Engineer: This site on phosphopantetheine adenylyltransferase mixes aromatic rings with lysines and acidic side chains, so a binder has to cover greasy surface while accommodating both kinds of charge.

The target is: MKTVITYGTFDMFHIGHLKLLERAKELGDRLIVAVSSDELNKVKGKKVIIPYDQRAKIVESIKFVDMVIPEDNWEQKIKDVKDNNVDIFVMGDDWEGKFDFLKEHCEVVYLSRTKNVSTTQFKNSAESIIKLLEQMVKELE

The starting nanobody is: DVQLQESGGGLVQAGGSLRLSCAASGSISKFPIIGWWRQAPGKEREFVARIEGDDDIELADSVKGRFTISIDSAENTLALQMNRLKPEDTAVYYCFAEGPRSYWGQGTQVTVSS

A model of the two together, with the target as the first chain:
Amino acid sequence: MKTVITYGTFDMFHIGHLKLLERAKELGDRLIVAVSSDELNKVKGKKVIIPYDQRAKIVESIKFVDMVIPEDNWEQKIKDVKDNNVDIFVMGDDWEGKFDFLKEHCEVVYLSRTKNVSTTQFKNSAESIIKLLEQMVKELE
Amino acid sequence: DVQLQESGGGLVQAGGSLRLSCAASGSISKFPIIGWWRQAPGKEREFVARIEGDDDIELADSVKGRFTISIDSAENTLALQMNRLKPEDTAVYYCFAEGPRSYWGQGTQVTVSS
């Protein structure tokens, strides 16, 4: 049995997330997904729209995902790999080379990402639309 | 083991500018996360700015529009350009990096006088 792990925030879950999880599952027999906690994201200064409980529940419901664990601190990756007998650590290729320190413990794979979809792009577009609508309302007054 | 060293702190009048630098003993571009935190007297250390992955930059709301974070690959340094400084920016500024573990610099004092 080959165990695969991947890490992410999975805020505002979209097709790019789903395709990554599918491709990660295809590398092995069991896929573990670590979802960043609200506490970790606060410490990292990362703005997250959907609370951890909801993000984790959505990811857990994906048919490619066999288990969800919380990511409570950045340093847990080596421990998670050892504790879960992980064979393959997977991230998107925007992280290329940055997790190579894990190669002493398991295989490290970087997958090409689905272009034209990201949570950051969606949030930025929503902010732009809101600003445009606010200006239009002001002009009608 | 990784060593981080800050420089560029000092005393500046309100409205002024400072540029902080952080040098690393290893390749700074290999870290998944690199950035800046600060700690004012009597307060908890707070997030200022970070670069995540290759190009995901985030800044704290209190510094957006005033501070810029960047990597100088040729110098192997992380920089924080601080403009329009306010007295509430007075703090010790820490460089940090995340890899196999968390790494922190010793900190550099920034003091903004009114």

How does it sit?

Analyst: All structures and outcomes here are computed predictions about the interface, not measurements. Numbering runs sequentially along each chain, without an antibody scheme. The binder's CDR1 lies against target W74, W95, K98 and F99, its CDR2 reaches K44 through K46, W95 and K98, and its CDR3 meets W74, E75 and F101. Its framework touches the stretch from target V43 to K47.

Engineer: The first round is P100L in CDR3, where the proline rests against target F101. What happens?

Analyst: The modelled interface deteriorates, and the starting design remains the current lead. No reliable pose emerges, so contacts cannot explain the loss. Leucine may fit this spot poorly despite being hydrophobic.

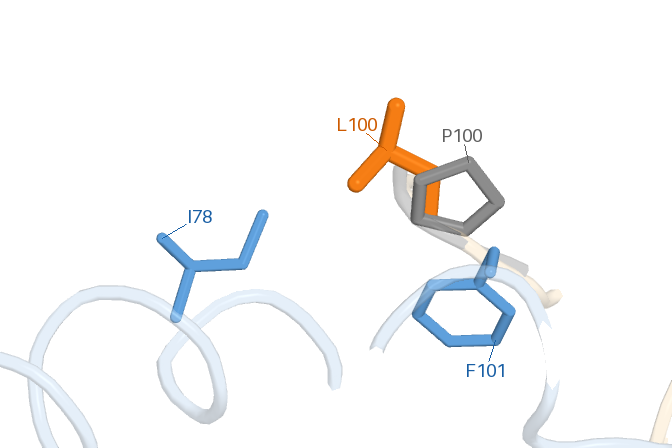
P100L beside target I78 and F101, with the old side chain gray, the new one orange and target residues blue. The close-ups each come from a single predicted structure, whose polar contacts are dashed; the text follows the consensus of the predictions, so the two can differ.

Engineer: What about G99I+R101H in CDR3? The glycine grazes target W74 and F101, and the arginine leans on target E75.

Analyst: That pair falls far behind in the prediction, with no dependable placement. Branching at the glycine position or losing a positive charge beside an acid could each be responsible.

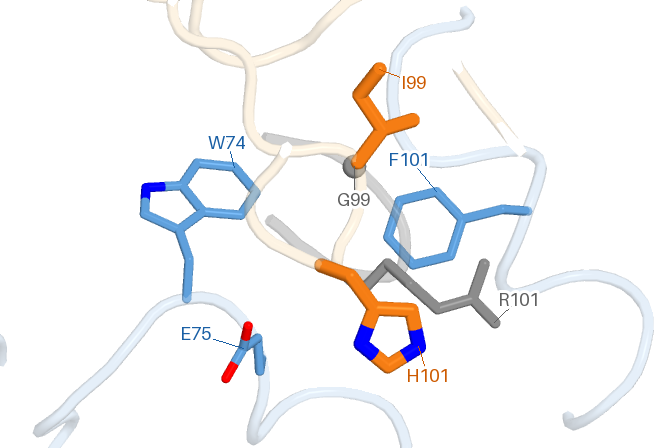
G99I+R101H with target W74, E75 and F101.

Engineer: In CDR2, D54 forms a salt bridge with target K98. How does D54N fare?

Analyst: The modelled interface improves, making this the current lead. The salt bridge goes, but N54 settles against target D94 and hydrogen-bonds to its backbone, including backbone to backbone. Target D93, D94 and E96 make this loop acidic, so a neutral amide probably approaches more easily than a carboxylate.

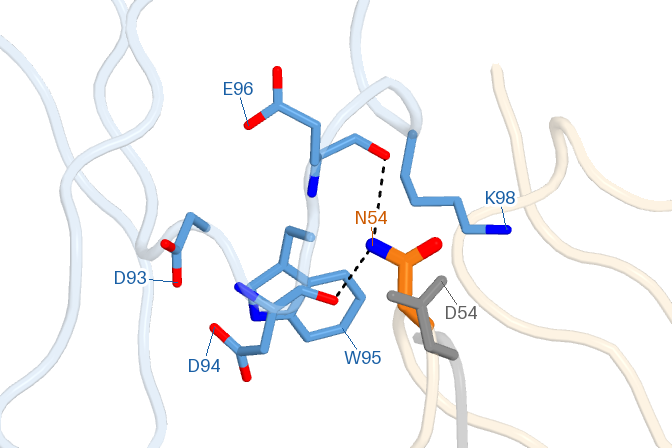
D54N with target D93, D94, W95, E96 and K98.

Engineer: Next is P32E+G99N. P32 in CDR1 nestles among target W95, K98 and F99, while binder G99 skims target W74 and F101.

Analyst: The modelled interface deteriorates sharply, and the binder's position becomes uncertain. Burying a carboxylate among aromatic rings is plausibly costly, though the asparagine could also contribute.

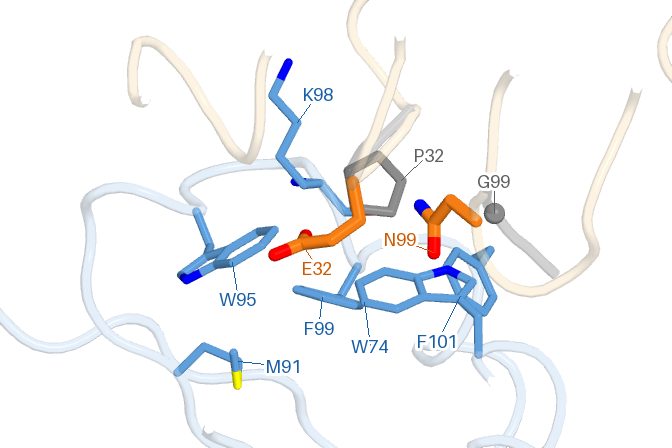
P32E+G99N laid onto the earlier design's pose, with target W74, M91, W95, K98, F99 and F101.

Engineer: And E98M+S102T in CDR3? The glutamate lies against target W74, and the serine's backbone hydrogen-bonds to target E75.

Analyst: This comes out ahead in the prediction, and both swaps join the current lead. Binder M98 touches target K44 as well as W74. T102 keeps the backbone bond and adds hydrogen bonding to E75, while binder R50 loses its bond to the target G45 backbone. Methionine should suit an indole ring and a lysine's hydrocarbon stem, but the credit cannot be divided.

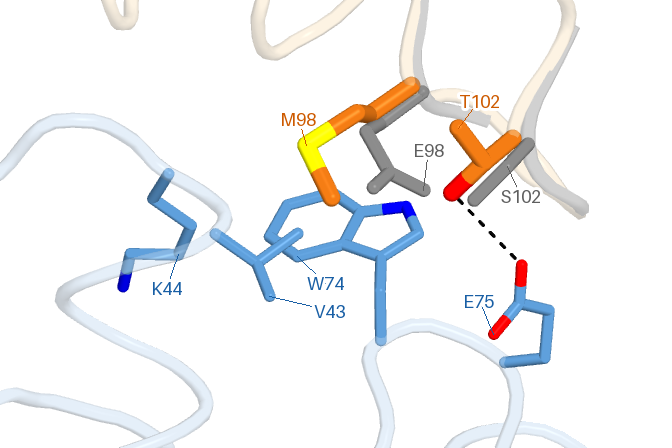
E98M+S102T with target V43, K44, W74 and E75.

Engineer: Binder G99 now makes a backbone hydrogen bond to target W74. What does G99S do?

Analyst: It comes out behind in the prediction. Serine only brushes target W74, K98 and F101, and the backbone bond to W74 comes from binder M98 instead. The loop seems to shift without gaining useful packing.

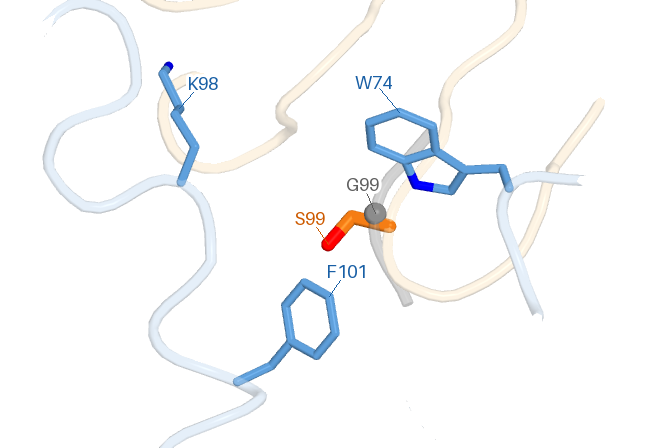
G99S with target W74, K98 and F101.

Engineer: Binder M98 spans target K44 and W74. How does M98L compare?

Analyst: The modelled interface is essentially unchanged, so methionine stays. Leucine keeps W74 but loses K44, while binder R50 regains its bond to the target G45 backbone and rests on K46. These changes may offset each other, and either hydrophobic residue appears adequate.

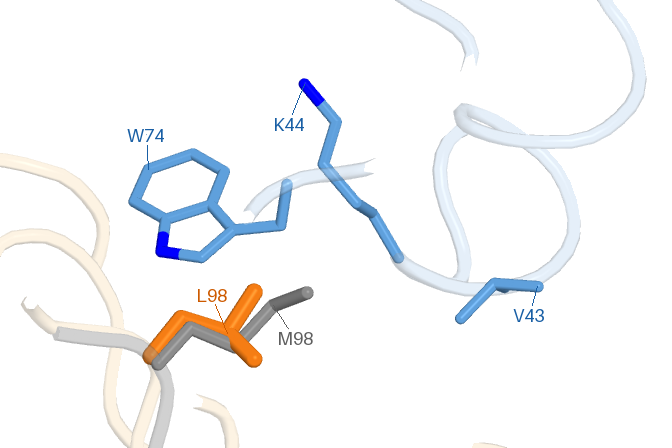
M98L with target V43, K44 and W74.

Engineer: Take I33H+G53N. I33 in CDR1 contacts target K44, W74 and W95, and G53 in CDR2 lightly touches target D94, W95 and K98.

Analyst: The prediction puts it far behind. H33 loses target W95, while N53 lies against that ring and bonds to the target D94 backbone. Binder N54 gives up its hold on D94 and bonds to target K98 instead. The new asparagine may displace its neighbor, although the histidine could matter too.

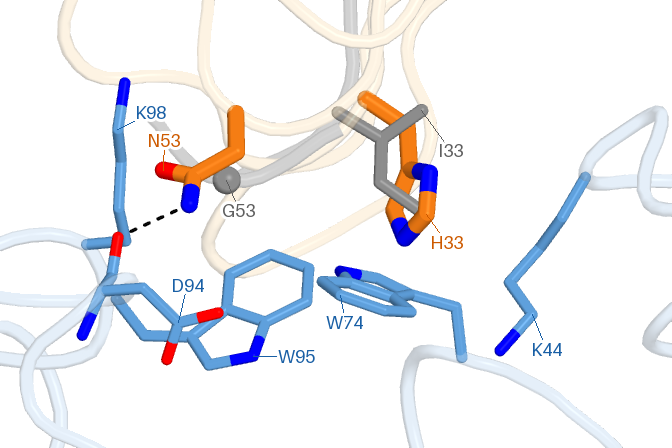
I33H+G53N with target K44, W74, D94, W95 and K98.

Engineer: What of N54G+R101N? Binder N54 is hydrogen-bonded to the target D94 backbone, and binder R101 lies along target E75.

Analyst: The modelled interface deteriorates. Binder N101 still touches E75, but G54 loses D94 and merely grazes target K98. That suggests the amide does more than remove a charge, though losing the arginine may also hurt.

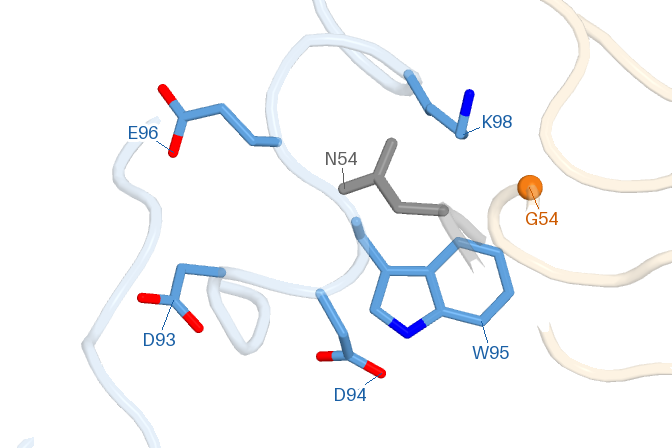
N54G with target D93, D94, W95, E96 and K98.

Engineer: Now R50K+G53D in CDR2. The arginine bonds to the target K44 backbone and sits near the like charge of K46. The glycine just reaches target D94, W95 and K98.

Analyst: This trails the current lead by a wide margin in the prediction. K50 touches target K44 and G45 without the hydrogen bond. D53 presses on target W95 and D94, putting acid beside acid, and binder N54 loses part of its grip on D94. Repulsion and lost hydrogen bonds are both plausible causes.

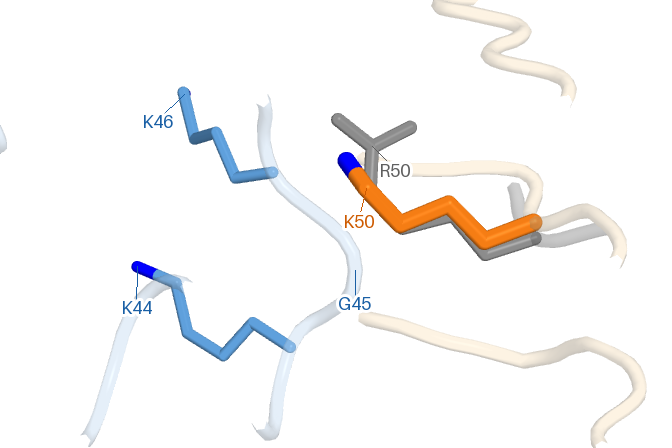
R50K with target K44, G45 and K46.

Engineer: How about P32R+P100V? Binder P32 currently sits among target W74, W95, K98 and F99, and binder P100 meets target F101.

Analyst: The modelled interface deteriorates greatly, leaving no trustworthy pose. A long, charged arginine may not fit the compact proline's aromatic niche, but this round cannot separate the swaps.

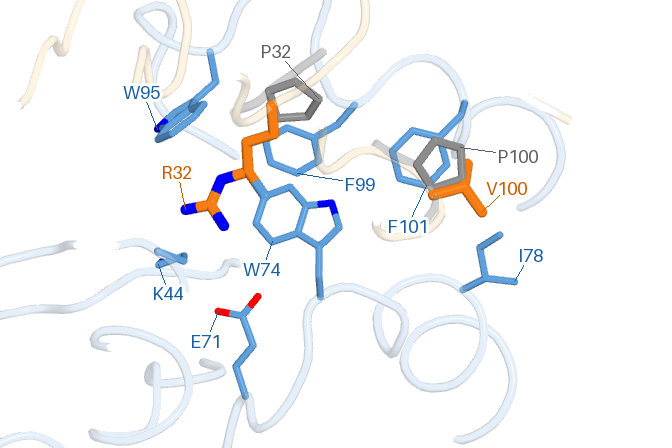
P32R+P100V with target K44, E71, W74, I78, W95, F99 and F101.

Engineer: And I33P+P100A? The isoleucine lies against target K44, W74 and W95, and the proline against target F101.

Analyst: It comes out far behind in the prediction, with no settled binding arrangement. Moving a proline constraint from CDR3 to CDR1 could reshape both loops, but no contacts are available to confirm that.

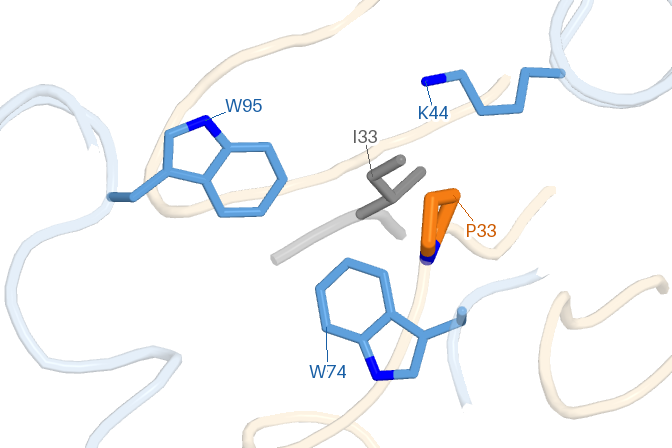
I33P with target K44, W74 and W95.

Engineer: Consider P32I+G99N, replacing the proline among target W74, W95, K98 and F99 and the glycine whose backbone bonds to target W74.

Analyst: The modelled interface suffers a large deterioration, and the pose is unreliable. Isoleucine preserves hydrophobic character, so proline's shape may matter. However, G99N also accompanied P32E and could underlie both losses.

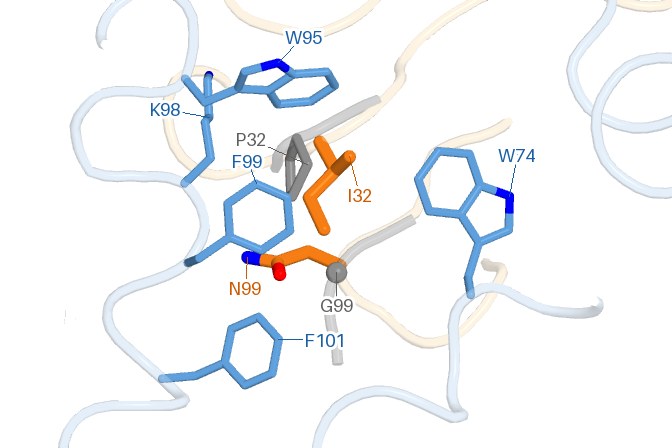
P32I+G99N with target W74, W95, K98, F99 and F101.

Engineer: What about I33L alone, at the binder position touching target K44, W74 and W95?

Analyst: It draws roughly level in the prediction, and isoleucine stays. Leucine retains only K44, while binder E52 gains a salt bridge to that lysine. The new charge pair may compensate for the lost aromatic packing.

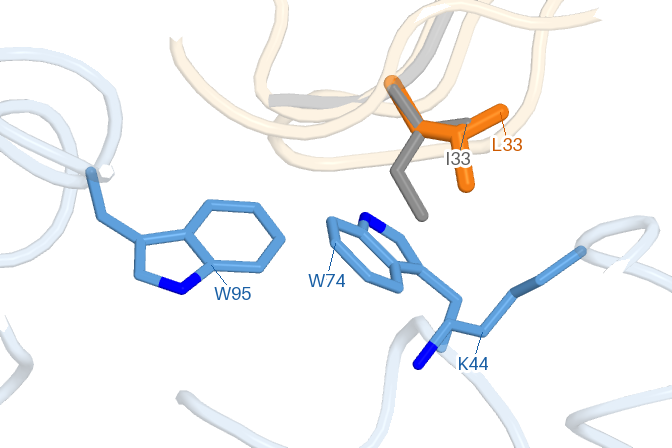
I33L with target K44, W74 and W95.

Engineer: Then G99Y+P100V, where the glycine's backbone bonds to target W74 and the proline rests on target F101?

Analyst: The modelled interface improves, and the pair enters the current lead. Binder Y99 keeps the backbone bond and adds packing against target F101, which V100 also touches. An aromatic ring may offer surface that serine, asparagine and isoleucine could not, or removing the proline may let the loop accommodate it. Neither swap is tested alone, but valine's success here makes P32R the likelier culprit in their joint round.

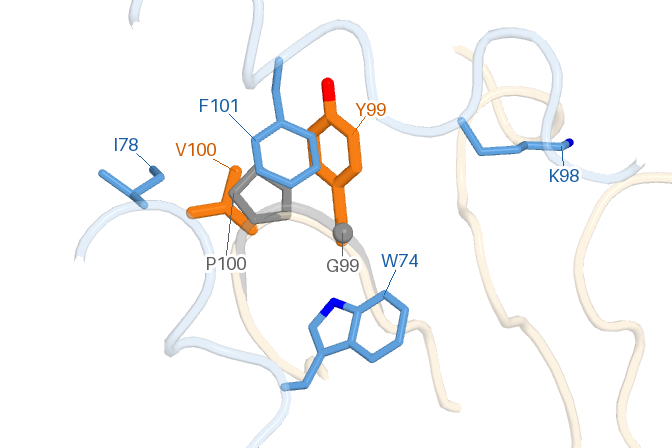
G99Y+P100V with target W74, I78, K98 and F101.

Engineer: Binder F96, at the base of CDR3, makes only glancing contact with target V43. What follows from F96W?

Analyst: It comes out ahead in the prediction and is carried forward. W96 lies against target K44, probably because the larger ring reaches the lysine's stem. Binder R50 regains its bond to the target G45 backbone and packs against K46, while binder E58 loses a salt bridge with target K47.

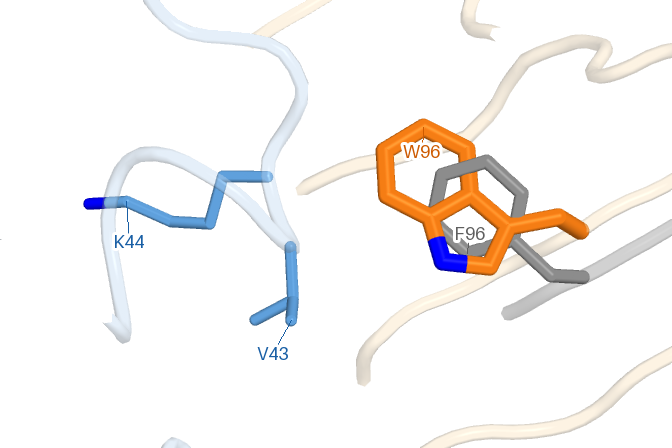
F96W with target V43 and K44.

Engineer: Which design is best overall?

Analyst: The one carrying D54N+F96W+E98M+G99Y+P100V+S102T. It comes out far ahead of the start in the prediction, with a confidently modelled interface.

Its sequence is: DVQLQESGGGLVQAGGSLRLSCAASGSISKFPIIGWWRQAPGKEREFVARIEGNDDIELADSVKGRFTISIDSAENTLALQMNRLKPEDTAVYYCWAMYVRTYWGQGTQVTVSS

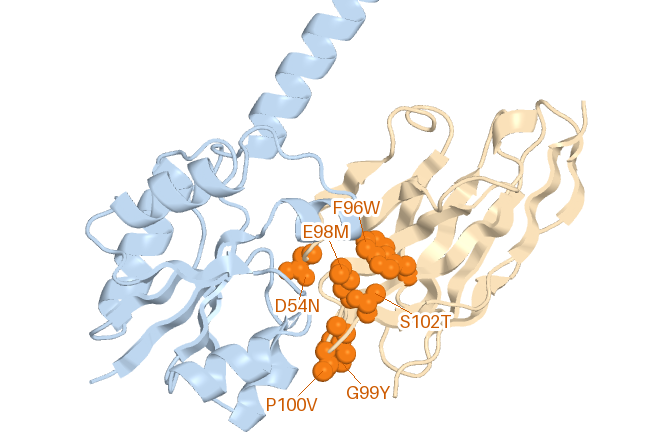
The whole final complex, with the target pale blue, the binder pale orange and side chains that differ from the start as orange spheres.

Engineer: So what does this target want from a binder?

Analyst: The predictions favor hydrophobic cover for its aromatic rings and the stem of its K44. On the binder, that means tryptophan at 96, methionine or leucine at 98, isoleucine or leucine at 33, and tyrosine at 99 paired with valine at 100. Binder P32 occupies the aromatic niche, and every variant replacing it falls far behind, though always with a second swap.

At the polar edges, they favor a neutral amide at binder position 54 beside target D94. The best design also keeps binder R50 bonded to the target K44 and G45 backbone, and binder R101 and T102 against target E75. Binder E52, D61 and K64 form salt bridges with target K46, K47 and E127 respectively.

The predictions disfavor an acid at binder position 54, and serine at 99 or leucine at 100 as lone swaps. Less certainly, because the evidence comes from pairs, they argue against charge at 32, proline or histidine at 33, asparagine at 99, lysine at 50, and replacing G53 with a side chain that crowds the target's acidic loop.